# A nanobody against a META domain-containing protein

A lysine on one loop of the target distinguished this site: side chains from the nanobody's CDR1, CDR3 and framework all converged on it. The target was a META domain-containing protein from Aestuariicella. All structures and binding effects described here were computed, not observed.

Target sequence: MARQIIPTTCLLALVLGGGCTMKDDAQSAQTLSGVWHVDYIEGRGVIDNSPAHYQFHADNQLSGHATCNQFSGAYSVEQGEITIGELATTRKMCPPALMEQEQRLLEALKRVKRWKTDNGLMYLFDANGAELFRGGPWNK

Starting nanobody: QVQLQESGGGLVQAGGSLRLSCAASGSNLSIITAGWYRQAPGKQREFVAISIDGLTYYAGSVKGRFTISRDNAKNTVYLQMNSLEPEDTAVYYCNVDDALDDYWGQGTQVTVSA

Predicted complex (target, then binder):
Amino acid sequence: MARQIIPTTCLLALVLGGGCTMKDDAQSAQTLSGVWHVDYIEGRGVIDNSPAHYQFHADNQLSGHATCNQFSGAYSVEQGEITIGELATTRKMCPPALMEQEQRLLEALKRVKRWKTDNGLMYLFDANGAELFRGGPWNK
Amino acid sequence: QVQLQESGGGLVQAGGSLRLSCAASGSNLSIITAGWYRQAPGKQREFVAISIDGLTYYAGSVKGRFTISRDNAKNTVYLQMNSLEPEDTAVYYCNVDDALDDYWGQGTQVTVSA
């Protein structure tokens, strides 16, 4: 069944050392799109009813909700690697538990370099492969 | 275009109550957070209360006296203020956000006299 996913072009890439698109995974380009809830930040679960979510837009803009404040910035993708630019945020104050989660989210977001989808979940990773975010589709 | 309008402010004696309303007009909103902030003369704007999907949080100075609520069918946020003290004197601002934007009202004056 996966013979069309692993075509003869993958064999050609093995021989040529660079043509195989399996460096990341077969889902990388299309799977970054969509709106994703943040369920975990560096392995730690979010607060109950957390509104935290993000979207990588097709026009190279990233936006989302960091728990208390909204954020936005530019991003680029080259050879499966994300680079996130400076983030602008709104500046309201919330109680400490919300601000602490927001700070963790925004600090981790700056380190995102790679992504993967698996079983309908989005995973974001730093340059060393450590998981920064995990979450499902945001439907709300 | 979304506009927020606060109402319900005014002059009240210490120990009294007021109910602030914040009505959203324009495009229909899917509100994620709703909150109230206040600013006394010469001070920075400070947090009063916030509602996130049915959970509520309050500044320590108003906890037990103030209650935030909202009516999503009317796109309206409320702040019930009981047992008012002169230190509650401020301009009160409504804030809401949705998936796209963060919105603020123009403010309503609350003055609590001894």

Numbering runs sequentially along each chain, with no antibody scheme. The target's lysine, K92, formed a salt bridge with binder D97, hydrogen-bonded to binder T33 and N95, and lay against binder Y37 and W104. Elsewhere, CDR2 covered target D48, N49, P51, P95 and L98. Each mutant was built on the template, the best design up to that point, and compared with it.

## D97->E and D102->V

Together, the CDR3 swaps D97->E and D102->V were predicted to destabilize the complex severely. D97 had bonded to target H65 and K92, while D102 had contacted target T90 and Q70. The mutant had no reliable binding pose, so the damage could not be traced to either swap. Both were dropped.

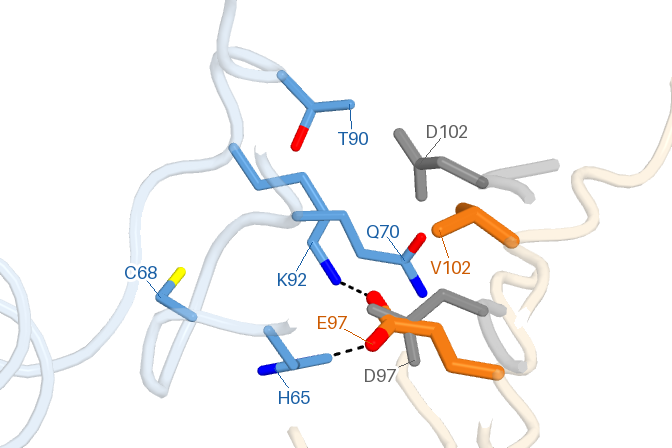
D97->E and D102->V near target H65, Q70, T90 and K92, with old side chains gray, new ones orange and target residues blue. Each close-up shows one of several predicted models, with close polar atoms joined by dashes; the discussion ignores those that don't recur across predictions.

## T33->M and I52->L

The pair T33->M in CDR1 and I52->L in CDR2 was predicted to stabilize the complex. Methionine exchanged threonine's hydrogen bond to target K92 for packing against target C68. Leucine kept target P51 but left L98. Binder I50 also reached target C94, and binder A99 gained a backbone bond to target H53, while binder D102 lost its own to Q70. Added nonpolar packing may have helped, though neither swap was tested alone. This mutant became the template.

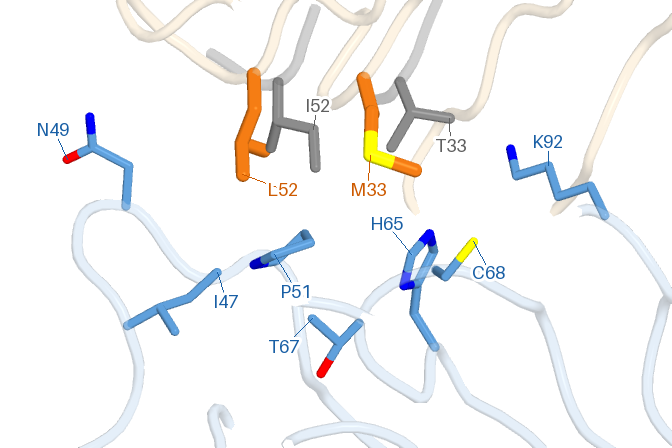
T33->M and I52->L with target P51, C68 and K92.

## L55->T and Y57->R

Destabilization was predicted for L55->T with Y57->R, both in CDR2. Threonine replaced leucine's packing on target D48 and N49 with a hydrogen bond to N49. Arginine still lay on target P95 and L98, but its charge may have suited that nonpolar patch poorly. Binder Y37 also lost its packing on target K92. The template stayed.

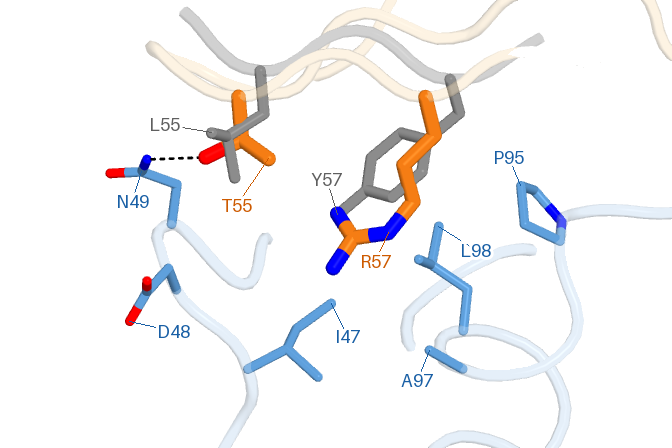
L55->T and Y57->R beside target D48, N49, P95 and L98.

## D102->E

The single CDR3 swap D102->E was predicted to stabilize the complex. In the template, aspartate had formed a salt bridge with target K92. Glutamate kept it while also packing against and hydrogen-bonding to target T90. One extra methylene apparently let the acid serve both neighbors, and E102 was carried forward.

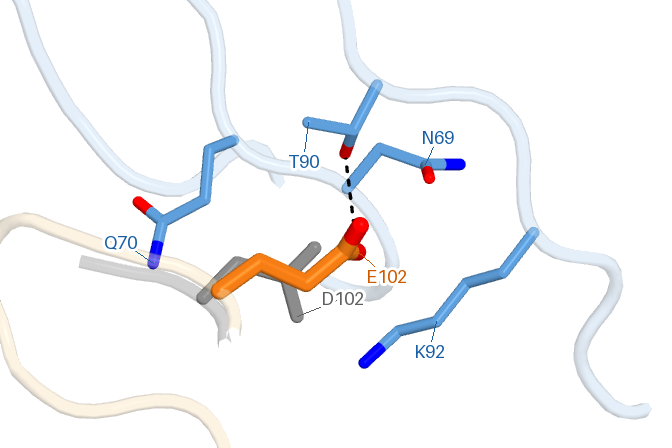
D102->E beside target T90 and K92.

## D97->S and D98->N

Predicted stability hardly changed with D97->S and D98->N in CDR3. Serine only grazed target H65 and K92, giving up aspartate's bonds to both. N98 kept the bond to target Q70, which used the backbone. New contacts, from binder E102 to target K92 and binder L52 to target N49, may have compensated. Neither swap was kept.

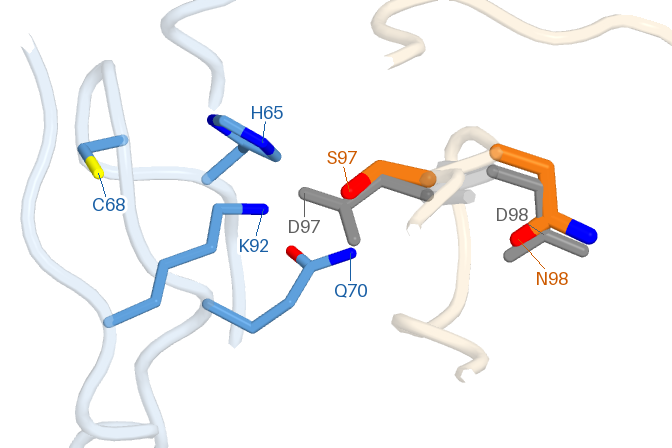
D97->S and D98->N near target H65, Q70 and K92.

## L55->Q and D97->N

Combining L55->Q with D97->N left the complex about as stable, by prediction, as before. Glutamine barely reached target D48 and N49, where leucine had packed. Asparagine stayed against target H65 and replaced the K92 salt bridge with a hydrogen bond. A charge at binder position 97 again seemed dispensable, but the template stood.

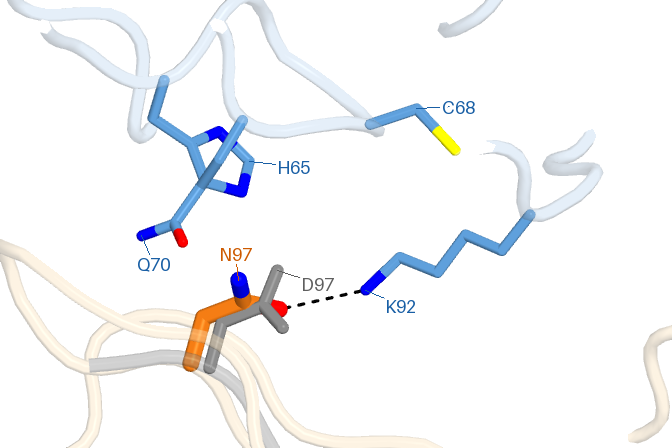
D97->N with target H65, Q70 and K92.

## G54->N

The CDR2 swap G54->N was predicted to be essentially neutral. Glycine had only brushed target N49, whereas asparagine hydrogen-bonded to it. Binder L52 gained a backbone bond to the same residue and binder D53 lost one, suggesting that the loop mostly reshuffled its bonds. Glycine was retained.

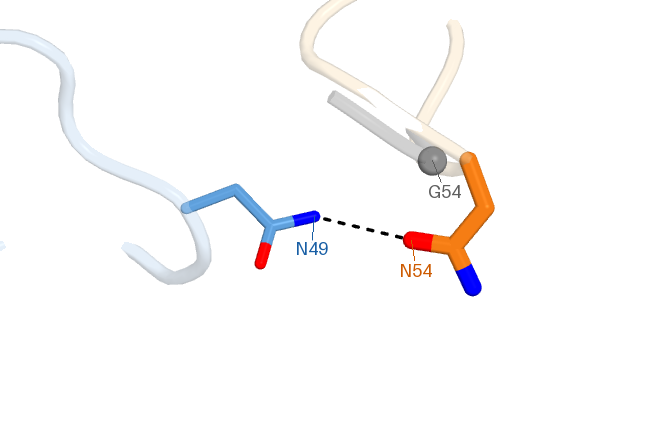
G54->N next to target N49.

## I32->A

Shortening a CDR1 side chain, I32->A, was predicted to destabilize the complex. Isoleucine had packed against target P51, H65 and W138, and alanine made no lasting contact. Binder D98 and E102 also lost hydrogen bonds, although binder D97 gained one. The methyl group was probably too small to fill the space among those rings, and I32 remained.

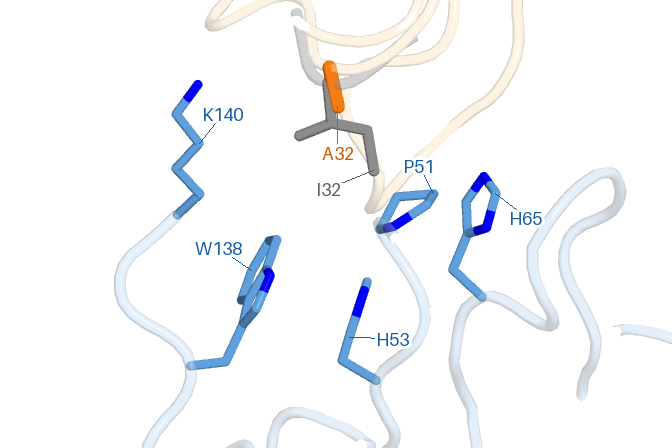
I32->A among target P51, H65 and W138.

## I32->V, L52->F and Y57->F

A large predicted destabilization followed I32->V, L52->F and Y57->F. Valine kept target P51 and W138 but missed H65. F52 added target N49 and L98 to leucine's contact with P51, and F57 packed on target P95 and L98 as tyrosine had. Binder E102 lost its salt bridge to target K92. These mixed changes did not clearly explain so large a loss. The mutant was discarded.

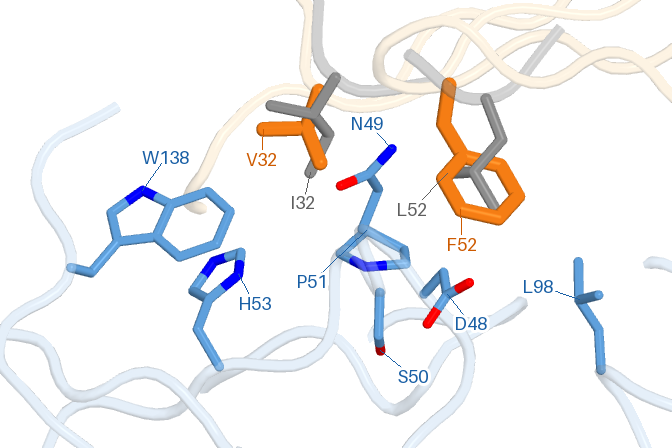
I32->V and L52->F near target N49, P51, L98 and W138.

## D97->W and L100->I

In CDR3, D97->W with L100->I was predicted to destabilize the complex sharply. Tryptophan packed on target H53 and H65 but lost aspartate's bonds to H65 and K92. Position 100 was marginal with either side chain. Binder I32, N95 and D98 all lost contacts, suggesting that the large ring disturbed its neighbors. The template was unchanged.

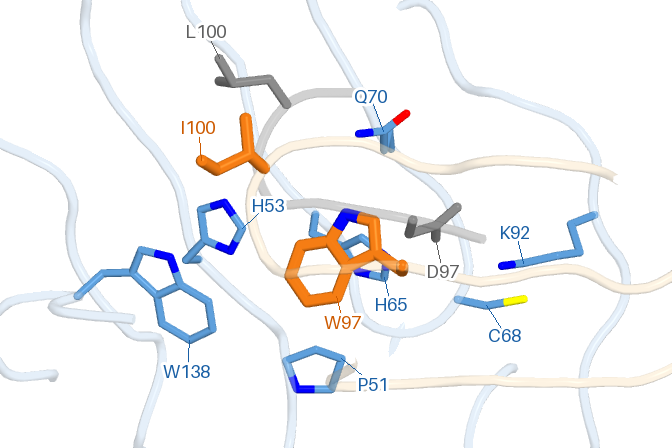
D97->W and L100->I near target H53, H65, Q70 and K92.

## D101->P and E102->A

The complex was predicted to be far less stable after D101->P and E102->A in CDR3. D101 had bonded to target Q70 through its backbone, and E102 had held target T90 and K92. Neither replacement made a persistent contact. Proline restricts the backbone and lacks an amide hydrogen, while alanine has no carboxylate, so either could have contributed. Both were set aside.

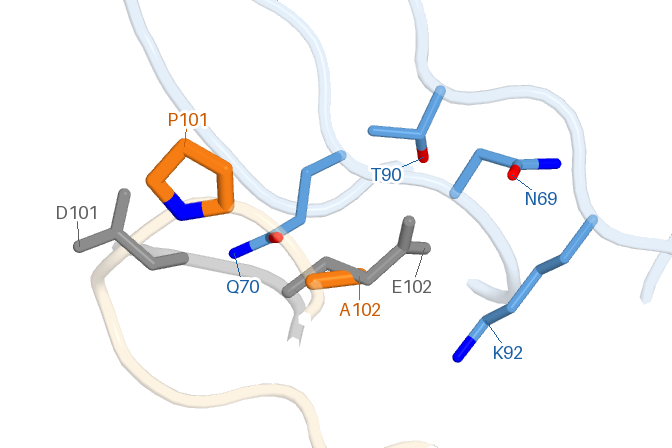
D101->P and E102->A by target Q70, T90 and K92.

## S30->E, L55->V and A99->I

With S30->E, L55->V and A99->I, one swap in each CDR, the prediction was a more stable complex. Isoleucine kept alanine's backbone bond to target H53 and extended its packing from W138 to V35 and H53. Valine covered target D48 and N49 as leucine had, and glutamate, unlike serine, just reached target K140. Binder M33 also gained packing on target K92. Fuller nonpolar contact at position 99 was a plausible, though unisolated, cause. All three entered the template.

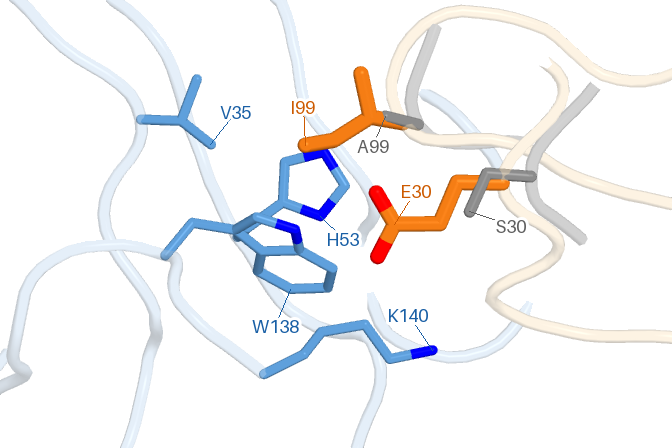
S30->E and A99->I with target V35, H53, W138 and K140.

## I99->T and E102->D

The CDR3 pair I99->T and E102->D was predicted neither to stabilize nor to destabilize the complex appreciably. Threonine lost target V35 but stayed on H53 and hydrogen-bonded to W138. Aspartate gave up glutamate's bonds to target T90 and K92. The new hydrogen bond, plus binder I32 packing on target K140, may have offset those losses. The template kept I99 and E102.

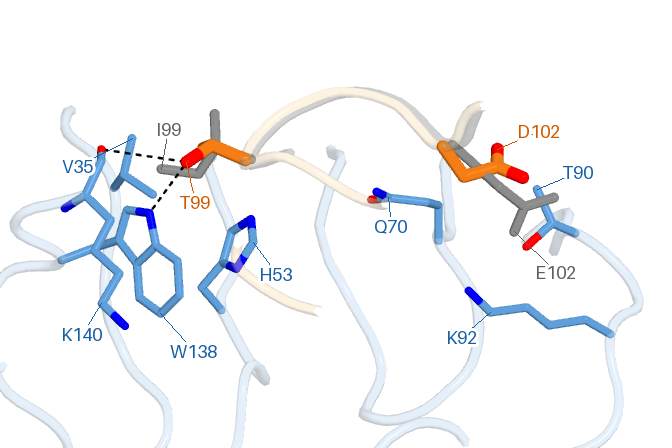
I99->T and E102->D near target V35, H53, T90, K92 and W138.

## D97->F

On its own, D97->F was predicted to destabilize the complex. Phenylalanine packed on target H65, N69 and Q70 but could not make aspartate's polar bonds to H65 and K92. Binder I32, M33 and D98 lost contacts too. Since mutants with serine or asparagine here had held up, bulk probably mattered more than lost charge. D97 stayed.

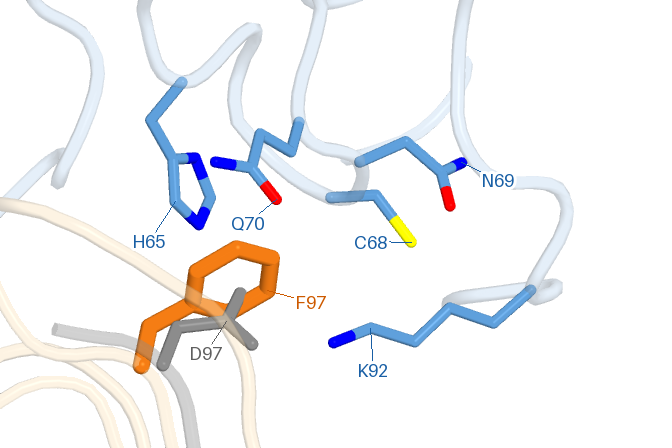
D97->F amid target H65, N69, Q70 and K92.

## I31->Y, M33->V and Y57->R

The combination I31->Y, M33->V and Y57->R was predicted to destabilize the complex greatly. I31 had made no stable contact, M33 had packed on target C68 and K92, and Y57 had covered target P95 and L98. No dependable pose emerged, leaving the cause unresolved. None of these swaps was adopted.

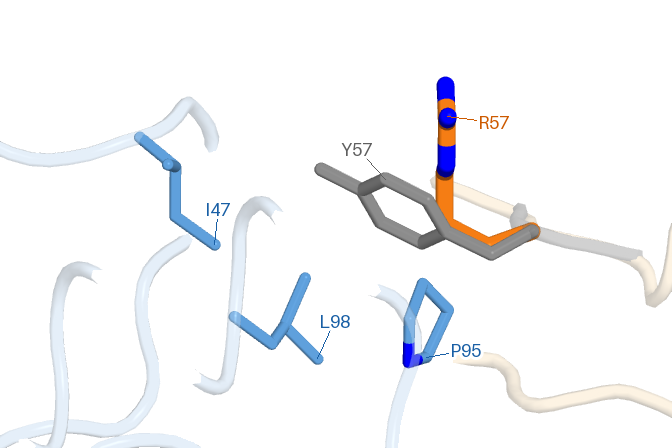
Y57->R near target I47, P95 and L98, with the mutant laid onto the template's pose.

## The resulting design

The best design carried S30->E, T33->M, I52->L, L55->V, A99->I and D102->E. It was predicted to form a far more stable complex than the starting nanobody, with a confidently modelled interface.

Final sequence: QVQLQESGGGLVQAGGSLRLSCAASGSNLEIIMAGWYRQAPGKQREFVAISLDGVTYYAGSVKGRFTISRDNAKNTVYLQMNSLEPEDTAVYYCNVDDILDEYWGQGTQVTVSA

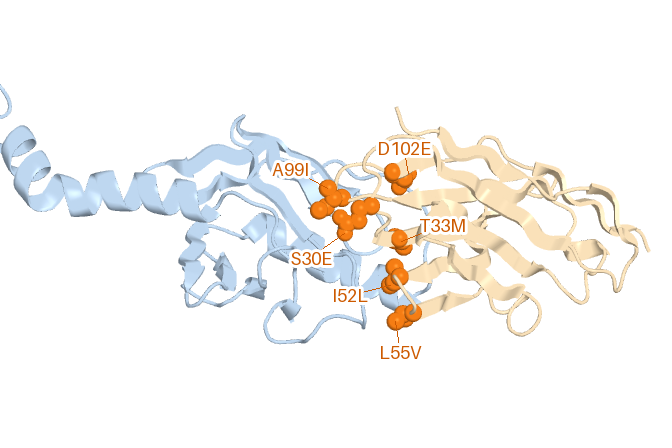
The final complex, with the target pale blue, the binder pale orange and side chains differing from the start as orange spheres.

## What the target wanted

Around target K92, the predictions favored framework aromatics at binder positions 37 and 104, with polar CDR3 side chains alongside. Glutamate at 102 reached both K92 and T90, though a mutant pairing aspartate there with T99 did about as well. Position 97 suited a small polar residue, not necessarily a charged one. The binder backbone at 98, 99 and 101 bonded to target Q70 and H53.

Nonpolar packing carried much of the rest. The predictions favored binder I32 among target P51, H65 and W138, and binder I99 against target V35, H53 and W138. Binder M33 on target C68, L52 on target P51 and Y57 on target P95 and L98 completed the favored set, while positions 54 and 55 tolerated some variety.

The predictions argued most directly against alanine at binder position 32 and an aromatic ring at 97. Arginine at 57, proline at 101 and alanine or valine at 102 appeared only in destabilized combinations, so they were suspect without being individually to blame.